# A nanobody against a YdhG-like protein

The target is a YdhG-like domain-containing protein from Chloroflexota.

Target sequence: MTAIDDYLTTVEPSKRKELDRIRALAKQTVPDAEEAIVYGMPTLKYRNKPLLGFAARKNHIGIYPYSGQVIETLQDQLQDYSSSKGAIRIPLDRPISEEMLQQIIHLRLLQITHS

Starting nanobody, numbered sequentially along the chain: QVQLVESGGGLVQPGGSLRLSCAASGSTSGDYITGWYRQAPGKQRELVAHITSGGYTLYADSVKGRFTISRDNAKNTVYLQMNSLKPEDTAVYYCNERRYVLPRGSGLLYLVSSSWGQGTQVTVSS

Predicted complex (target, then binder):
């Protein structure tokens, strides 16, 4: 019934399952987060700022904290994943742990709630 | 400089409860994450729980449903309520605070300090 639900109908089942898991964990972490599509991908927003993007890619799940600084801050903990300036690439056979996802979200929340 | 003092450790029987306190002296304004870690003999230090300055919490799977982290801003103190204690919870418990800055609204997030307390022993023995 949401725009994220519509996006997920276009995603193959194994990736859809992982995106649904990420969506559920993120909403448990930040219950007030709002669902949106930003730059064509599922995104949770908090206080009208993007909190976390998560999208199917050809060979992985993309995690997008909308902040290269969050990725840099956690780079030691993210050593086993490929990452770039704004993205973390999660292989389908090694899904992101709840603990790691929450650490990403909590750092992004510090940015959003600052000021 | 923030100094952290843990208290509340002790000897307790399995199934018992303890409340650990981490009192911070110095400024507690701004952006930070306070966490409880534990280290059993011969093992690496592991995260138990943390709470952000905004009140968001995270728990290790091994303690979910048994431990609760909370903050009293008036006392600058973070608590770890430990219920249904098991022998495997035996460890030295450490408080940690990581502080961050976002200079001049740049959107940049810098870790500026990481402070540890001295530790408090928790022993769960039948």
């Amino acid at each position: 019934m949401t725009a994220i639900d519509d996006y997920l109908t276009t995603v193959e089942p194994s990736k859809r399952k992982e995106l649904d898991r990420i969506r559920a964990l993120a909403k448990q972490t930040v219950p007030d987060a709002e669902e949106a599509i930003v730059y064509g991908m599922p995104t949770l927003k908090y206080r009208n700022k993007p909190l976390l993007g998560f999208a199917a890619r050809k060979n992985h799940i993309g995690i997008y904290p909308y902040s290269g600084q969050v990725i840099e801050t956690l780079q030691d903990q993210l050593q086993d994943y490929s990452s770039s300036k704004g993205a973390i690439r999660i292989p389908l056979d090694r899904p992101i742990s709840e603990e790691m996802l929450q650490q990403i979200i909590h750092l992004r929340l510090l940015q959003i709630t600052h000021s | 400089q923030v100094q952290l003092v843990e208290s509340g450790g002790g000897l307790v029987q399995p199934g018992g409860s303890l409340r650990l306190s981490c009192a911070a002296s110095g400024s507690t304004s701004g952006d930070y994450i306070t966490g409880w870690y534990r280290q059993a003999p011969g093992k690496q230090r592991e995260l138990v729980a943390h709470i952000t300055s905004g009140g968001y919490t995270l728990y290790a799977d091994s303690v979910k449903g048994r431990f609760t982290i909370s903050r009293d801003n008036a006392k600058n103190t973070v608590y770890l309520q430990m219920n249904s204690l098991k022998p495997e919870d035996t460890a030295v418990y450490y408080c940690n605070e990581r502080r961050y800055v976002l200079p001049r609204g740049s959107g940049l997030l810098y870790l500026v300090s990481s402070s540890w307390g001295q530790g408090t022993q928790v022993t769960v023995s039948s």

All structures and binding effects described here are predicted by computation, and none has been measured in a laboratory.

## The CDRs and the target's helix

What does Ile33Thr do in the binder's CDR1? Ile33 rests against Leu107 and Leu110 on a target helix. The mutation is predicted to diminish binding, so the starting design remains the incumbent, the best so far. The variant cannot be placed reliably on the target. Threonine is smaller and more polar, probably a poor partner for leucines.

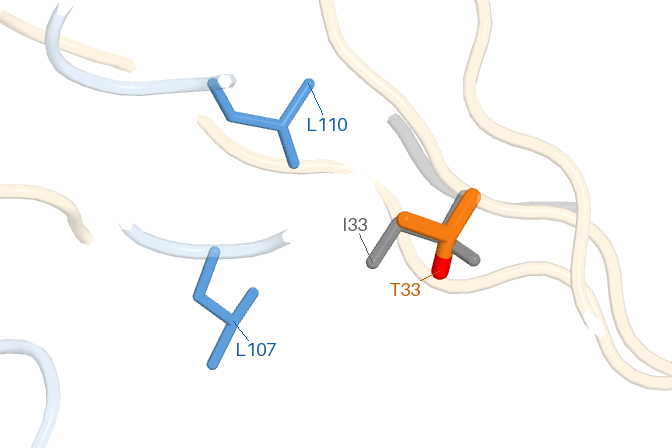
Ile33Thr beside target Leu107 and Leu110, with the old side chain gray, the new one orange and target residues blue. Only one of the repeated predictions is pictured each time, with dashes for its possible hydrogen bonds; only those that persist from model to model count as bonds in the text.

How does Leu58Ile fare in CDR2? Leu58 lies across target Glu99, Gln102, Gln103 and His106. Predicted binding diminishes, and the incumbent stays. The variant's position is uncertain. Both side chains are hydrophobic, but isoleucine branches closer to the backbone, so shape is the likely issue.

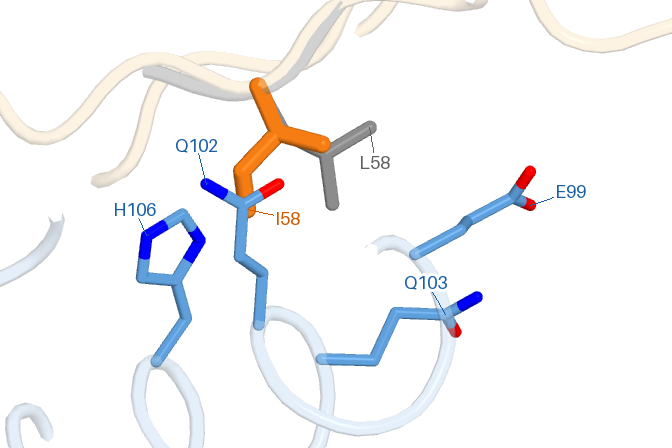
Leu58Ile, overlaid on the earlier pose, with target Glu99, Gln102, Gln103 and His106.

What follows from Leu109Lys in CDR3? The binder's Leu109 touches target Leu107 and Gln111. This step is expected to diminish binding and is dropped. No dependable arrangement emerges, perhaps because a flexible, charged side chain replaces a compact hydrophobic contact.

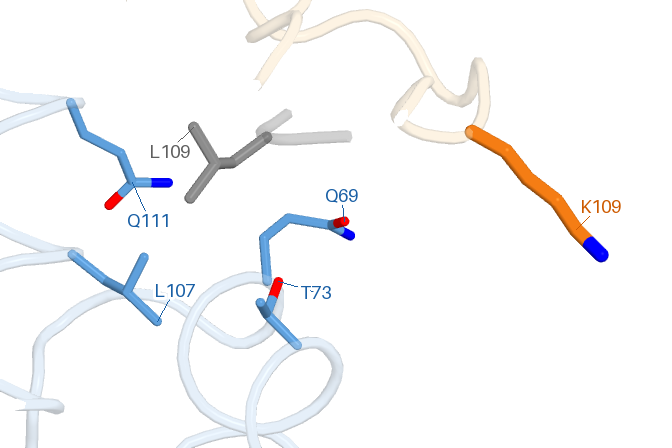
Leu109Lys, overlaid on the earlier pose, with target Gln69, Thr73, Leu107 and Gln111.

What happens when Ser53Tyr joins Gly107Ile? The binder's Ser53 only grazes target Leu110, while its Gly107 makes a backbone hydrogen bond to target Gln111. The pair is predicted to diminish binding, and neither is kept. The modelled complex is unreliable. Both mutations add bulk, but their effects cannot be separated.

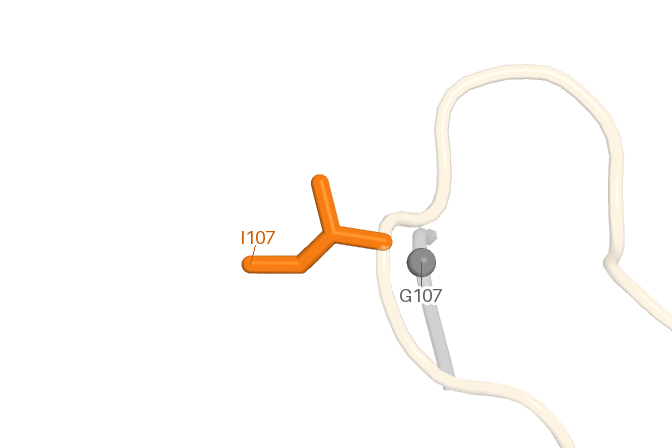
Gly107Ile, with no target residue close enough to draw.

And Gly107Asn with Leu109Thr? These CDR3 positions supply the backbone bond to target Gln111 and the contact with target Leu107 and Gln111. Binding again diminishes in the prediction, leaving the incumbent in place. There is no trustworthy pose to inspect. Losing glycine's flexibility or leucine's hydrophobic surface could each contribute.

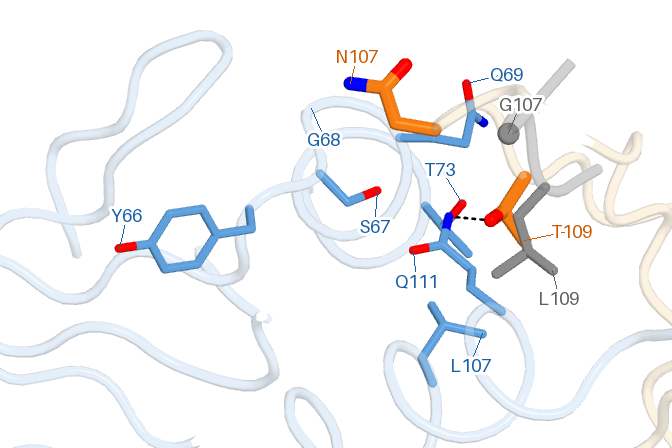
Leu109Thr and Gly107Asn near target residues including Gln69, Thr73, Leu107 and Gln111.

## Around target His114 and His106

What is the effect of Leu102Val? The binder's Leu102, in CDR3, leans on target Gln111 and on His114 in the loop beyond the helix. The mutation is predicted to boost binding greatly, and this design becomes the incumbent. Val102 keeps both contacts and adds a backbone hydrogen bond to His114. The shorter side chain may let CDR3 settle closer to the target.

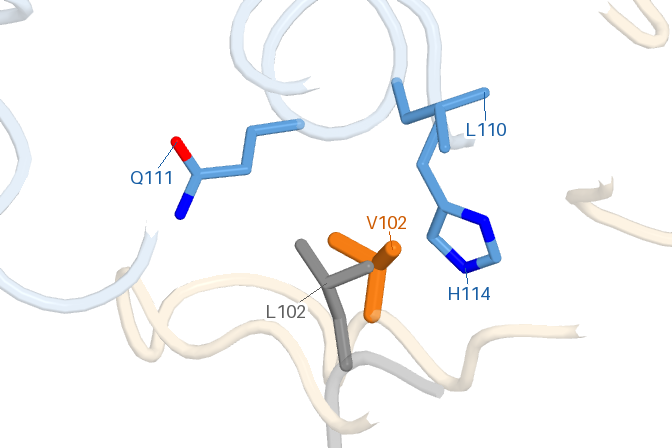
Leu102Val with target Leu110, Gln111 and His114.

How does Tyr56Phe compare? In the incumbent, CDR2's Tyr56 sits against target His106 and Leu109. Predicted binding is essentially unchanged, so tyrosine stays. Phe56 keeps those contacts and also reaches target Val30 and Tyr46. The ring appears to do the work, with little help from the hydroxyl.

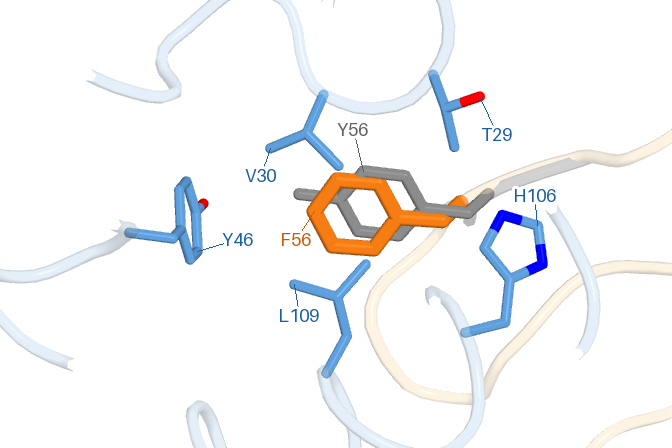
Tyr56Phe with target Thr29, Val30, Tyr46, His106 and Leu109.

## The CDR2 and CDR3 contact patches

What does Leu109His bring? The binder's Leu109 still contacts target Leu107 and Gln111. A large drop in binding is predicted, and the incumbent holds. The variant finds no convincing placement. Like lysine, histidine brings polar atoms to a spot that seems to prefer an aliphatic side chain.

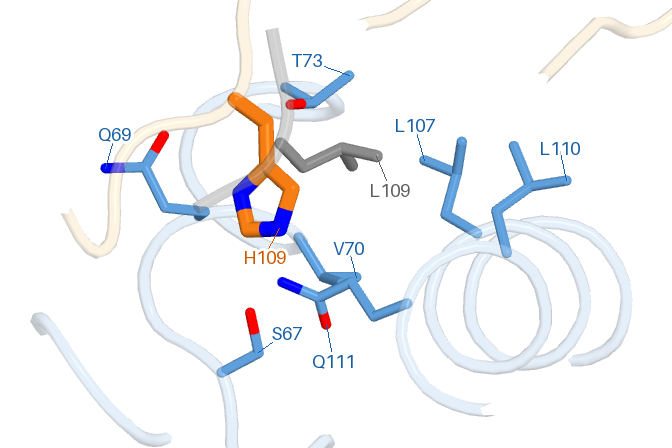
Leu109His, overlaid on the earlier pose, with target residues including Gln69, Val70, Leu107 and Gln111.

How does the interface respond to Leu58His? The binder's Leu58 now touches target Glu99, Gln102 and Gln103. The step is predicted to diminish binding sharply and is discarded. His58 hydrogen-bonds to target Glu98 and touches Gln102, while the binder's Lys64 loses its salt bridge to Glu98.

Elsewhere, Ile33 gains contact with target His106 and Leu107, and Tyr37 with target Glu99, but Tyr56 leaves target His106 and Val102 loses its backbone bond. The binder seems to shift, suggesting that leucine's fit helps hold it in place.

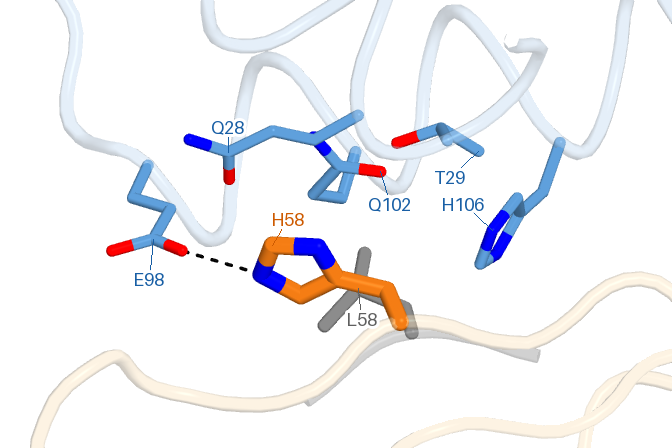
Leu58His, with the old binder overlaid on the new pose, near target residues including Glu98, Gln102 and His106.

What about Leu108Ile? This CDR3 leucine touches target Gln69, on another helix. Computed binding diminishes, and leucine stays. Ile108 still meets Gln69, but the binder's Asp31 switches its hydrogen bonding from target His114 to Ser115, and Val102 loses its bond to His114. Branching near the backbone may alter the loop, though the contacts give no firm explanation.

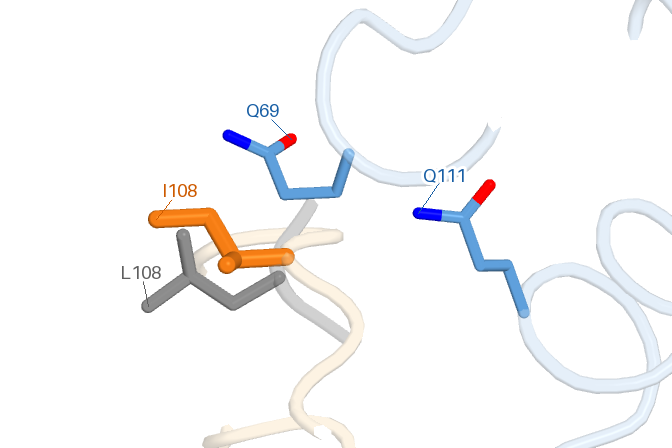
Leu108Ile with target Gln69 and Gln111.

Where does Tyr56Thr lead? The binder's tyrosine covers target His106 and Leu109. The mutation is expected to diminish binding severely and is not kept. The binder's placement becomes doubtful. Given that phenylalanine was tolerated, threonine probably lacks the reach and broad surface of a ring.

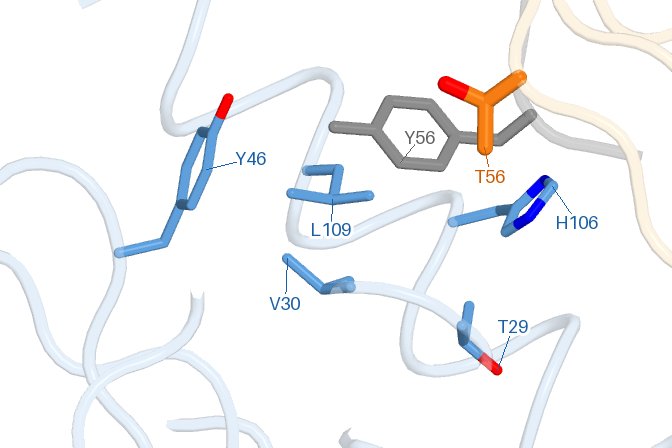
Tyr56Thr with target Thr29, Val30, Tyr46, His106 and Leu109.

What comes of His50Arg? The binder's His50, in CDR2, hydrogen-bonds to target His106. Predicted binding diminishes greatly, so the incumbent stands. The prediction offers no credible pose. Arginine can also donate hydrogen bonds, but its length and charge may not suit this close pairing.

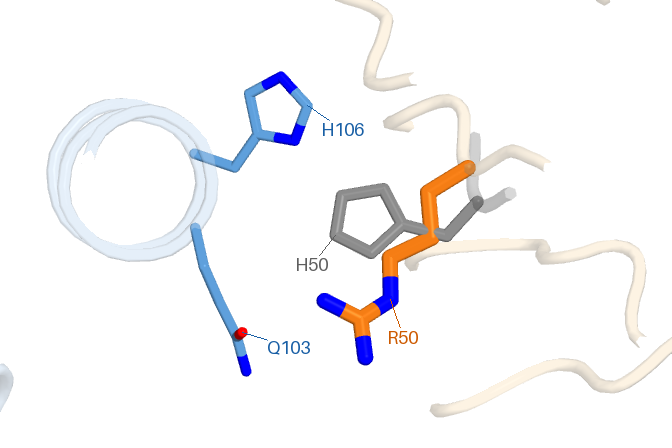
His50Arg with target Gln103 and His106.

## Target Gln69 and the helix face

How do Pro103Ala and Leu108Asn act together? In CDR3, Pro103 has no lasting target contact, and Leu108 touches target Gln69. The pair is predicted to boost binding, and both enter the incumbent. Asn108 keeps the contact and adds a hydrogen bond to Gln69, while Ala103 stays clear of the target. Pairing two amides is a plausible benefit, but removing proline could also relax the loop, so neither mutation can take the credit. Val102's backbone bond disappears, so it is apparently not essential.

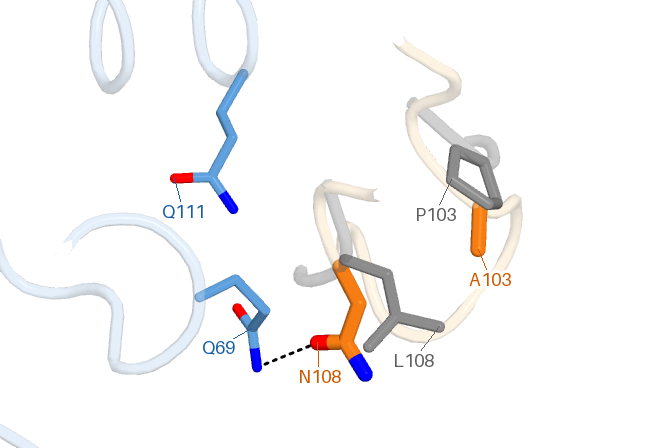
Leu108Asn and Pro103Ala with target Gln69 and Gln111.

What results from Leu58Ile with Leu109Trp? The binder's Leu58 meets target Glu99, Gln102 and Gln103, and its Leu109 meets target Leu107 and Gln111. The prediction is for greatly diminished binding, and both are dropped. The complex is too uncertain to read. Leu58Ile was already unfavorable alone, and tryptophan's bulk may add to the problem.

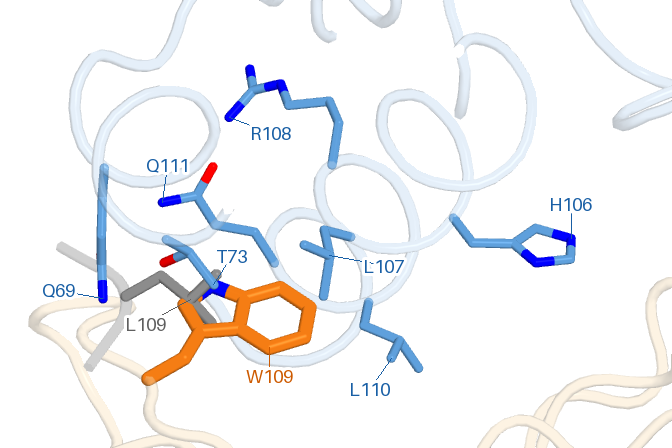
Leu109Trp among target residues including Gln69, Leu107, Leu110 and Gln111.

What do Tyr56His and Asn108Thr do? The binder's Tyr56 contacts target His106 and Leu109, while Asn108 hydrogen-bonds to target Gln69. Together they are predicted to diminish binding, and the incumbent remains. Both new residues touch the same partners, but the bond to Gln69 is gone, as is Asp31's bond to target His114. The smaller, more polar ring or the missing amide could be responsible.

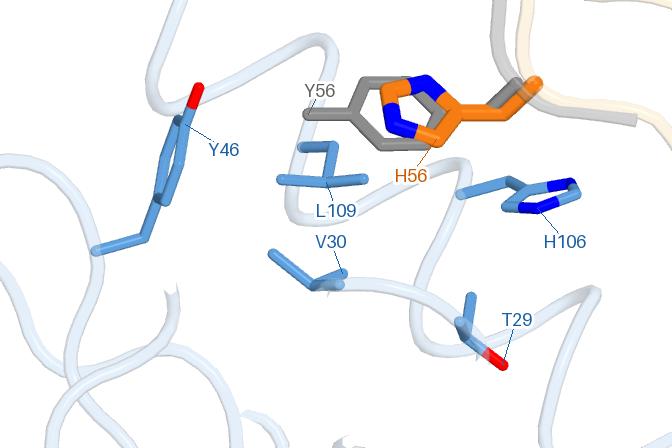
Tyr56His with target Thr29, Val30, Tyr46, His106 and Leu109.

How does Gly107Ile combine with Leu109Phe? The binder's Gly107 bonds to target Gln111 through its backbone, and its Leu109 touches target Leu107 and Gln111. Modelled binding diminishes, so neither is carried forward. Ile107 preserves the backbone bond, and Phe109 extends its contacts to target Gln69 and Leu110. The contacts do not explain the loss, although either larger residue might strain the loop.

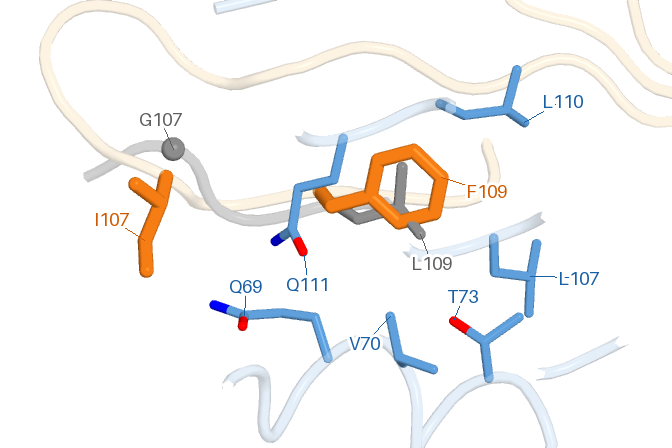
Leu109Phe and Gly107Ile with target residues including Gln69, Leu107, Leu110 and Gln111.

## The margins of the interface

What is the effect of Arg98Gln? The binder's Arg98, in CDR3, makes no persistent contact with the target. This step is predicted to boost binding and yields a new incumbent. Gln98 makes no persistent contact either, and Asp31 loses its hydrogen bond to target His114. Nothing in the contacts accounts for the gain. Removing a positive charge may act indirectly, through electrostatics or loop shape.

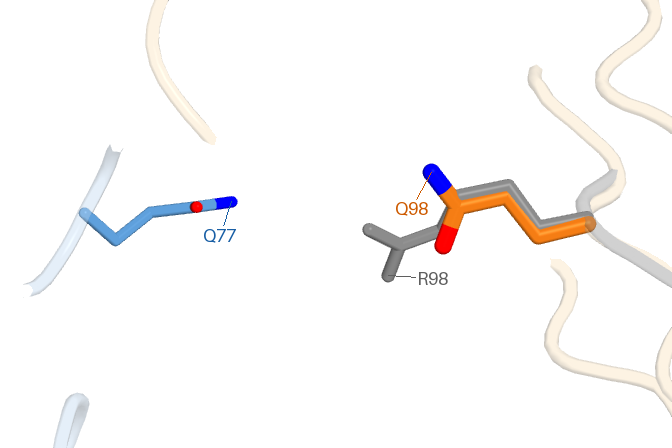
Arg98Gln with target Gln77.

How does Tyr59His fare? The binder's Tyr59, in CDR2, only brushes target Gln102. Expected binding stays about level, and the incumbent is retained. His59 has no regular partner, while the binder's Leu47 picks up contact with target Gln103. Position 59 seems to contribute little directly.

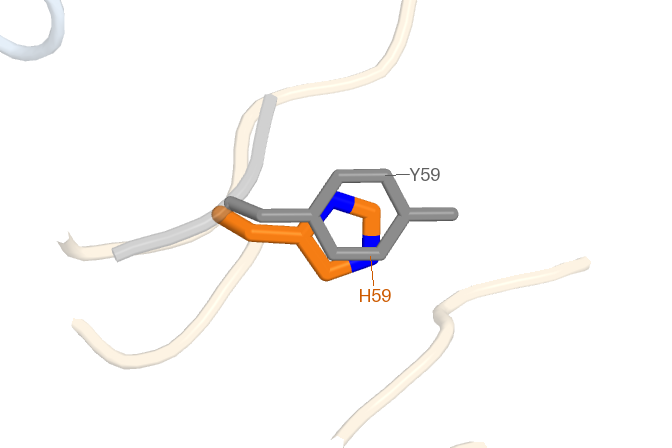
Tyr59His, with no target residue close enough to draw.

## What this target wants from a binder

The best design carries Arg98Gln, Leu102Val, Pro103Ala and Leu108Asn, all in CDR3. It is predicted to bind far better than the starting nanobody, with a confidently modelled interface.

Final sequence: QVQLVESGGGLVQPGGSLRLSCAASGSTSGDYITGWYRQAPGKQRELVAHITSGGYTLYADSVKGRFTISRDNAKNTVYLQMNSLKPEDTAVYYCNEQRYVVARGSGNLYLVSSSWGQGTQVTVSS

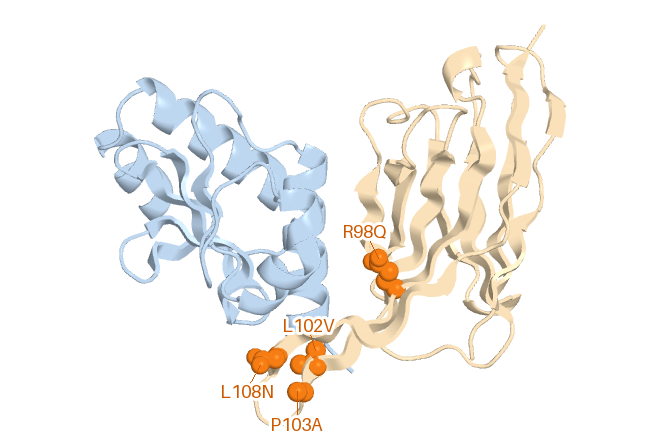
The final complex, with the target pale blue, the binder pale orange and side chains that differ from the start as orange spheres.

The predictions favor hydrophobic cover for target Leu107 and Leu110, supplied by the binder's Ile33, Tyr100 and Leu109. Around target His106, they favor histidine at binder position 50 for hydrogen bonding, tyrosine or phenylalanine at 56, and leucine at 58. The binder's Thr52 also touches His106 and its Lys64 forms a salt bridge with target Glu98, but neither was varied, nor was Tyr100.

Beyond the helix, the predictions favor compact valine at binder position 102 against target His114, with the binder's Asp31 hydrogen-bonding to target Ser115. Binder Gly107 is best retained for now, its backbone bonded to target Gln111. Asparagine at 108, facing target Gln69, is favored in combination with alanine at 103, and glutamine is preferred to arginine at 98.

The predictions argue against threonine at binder positions 33 and 56, arginine at 50, histidine at 58, lysine or histidine at 109, and swapping leucine for isoleucine at 58 or 108. Large aromatic residues at 109 and replacements for Gly107 also look unpromising, though they were tried only in pairs. On this target, fit appears to matter more than added contact.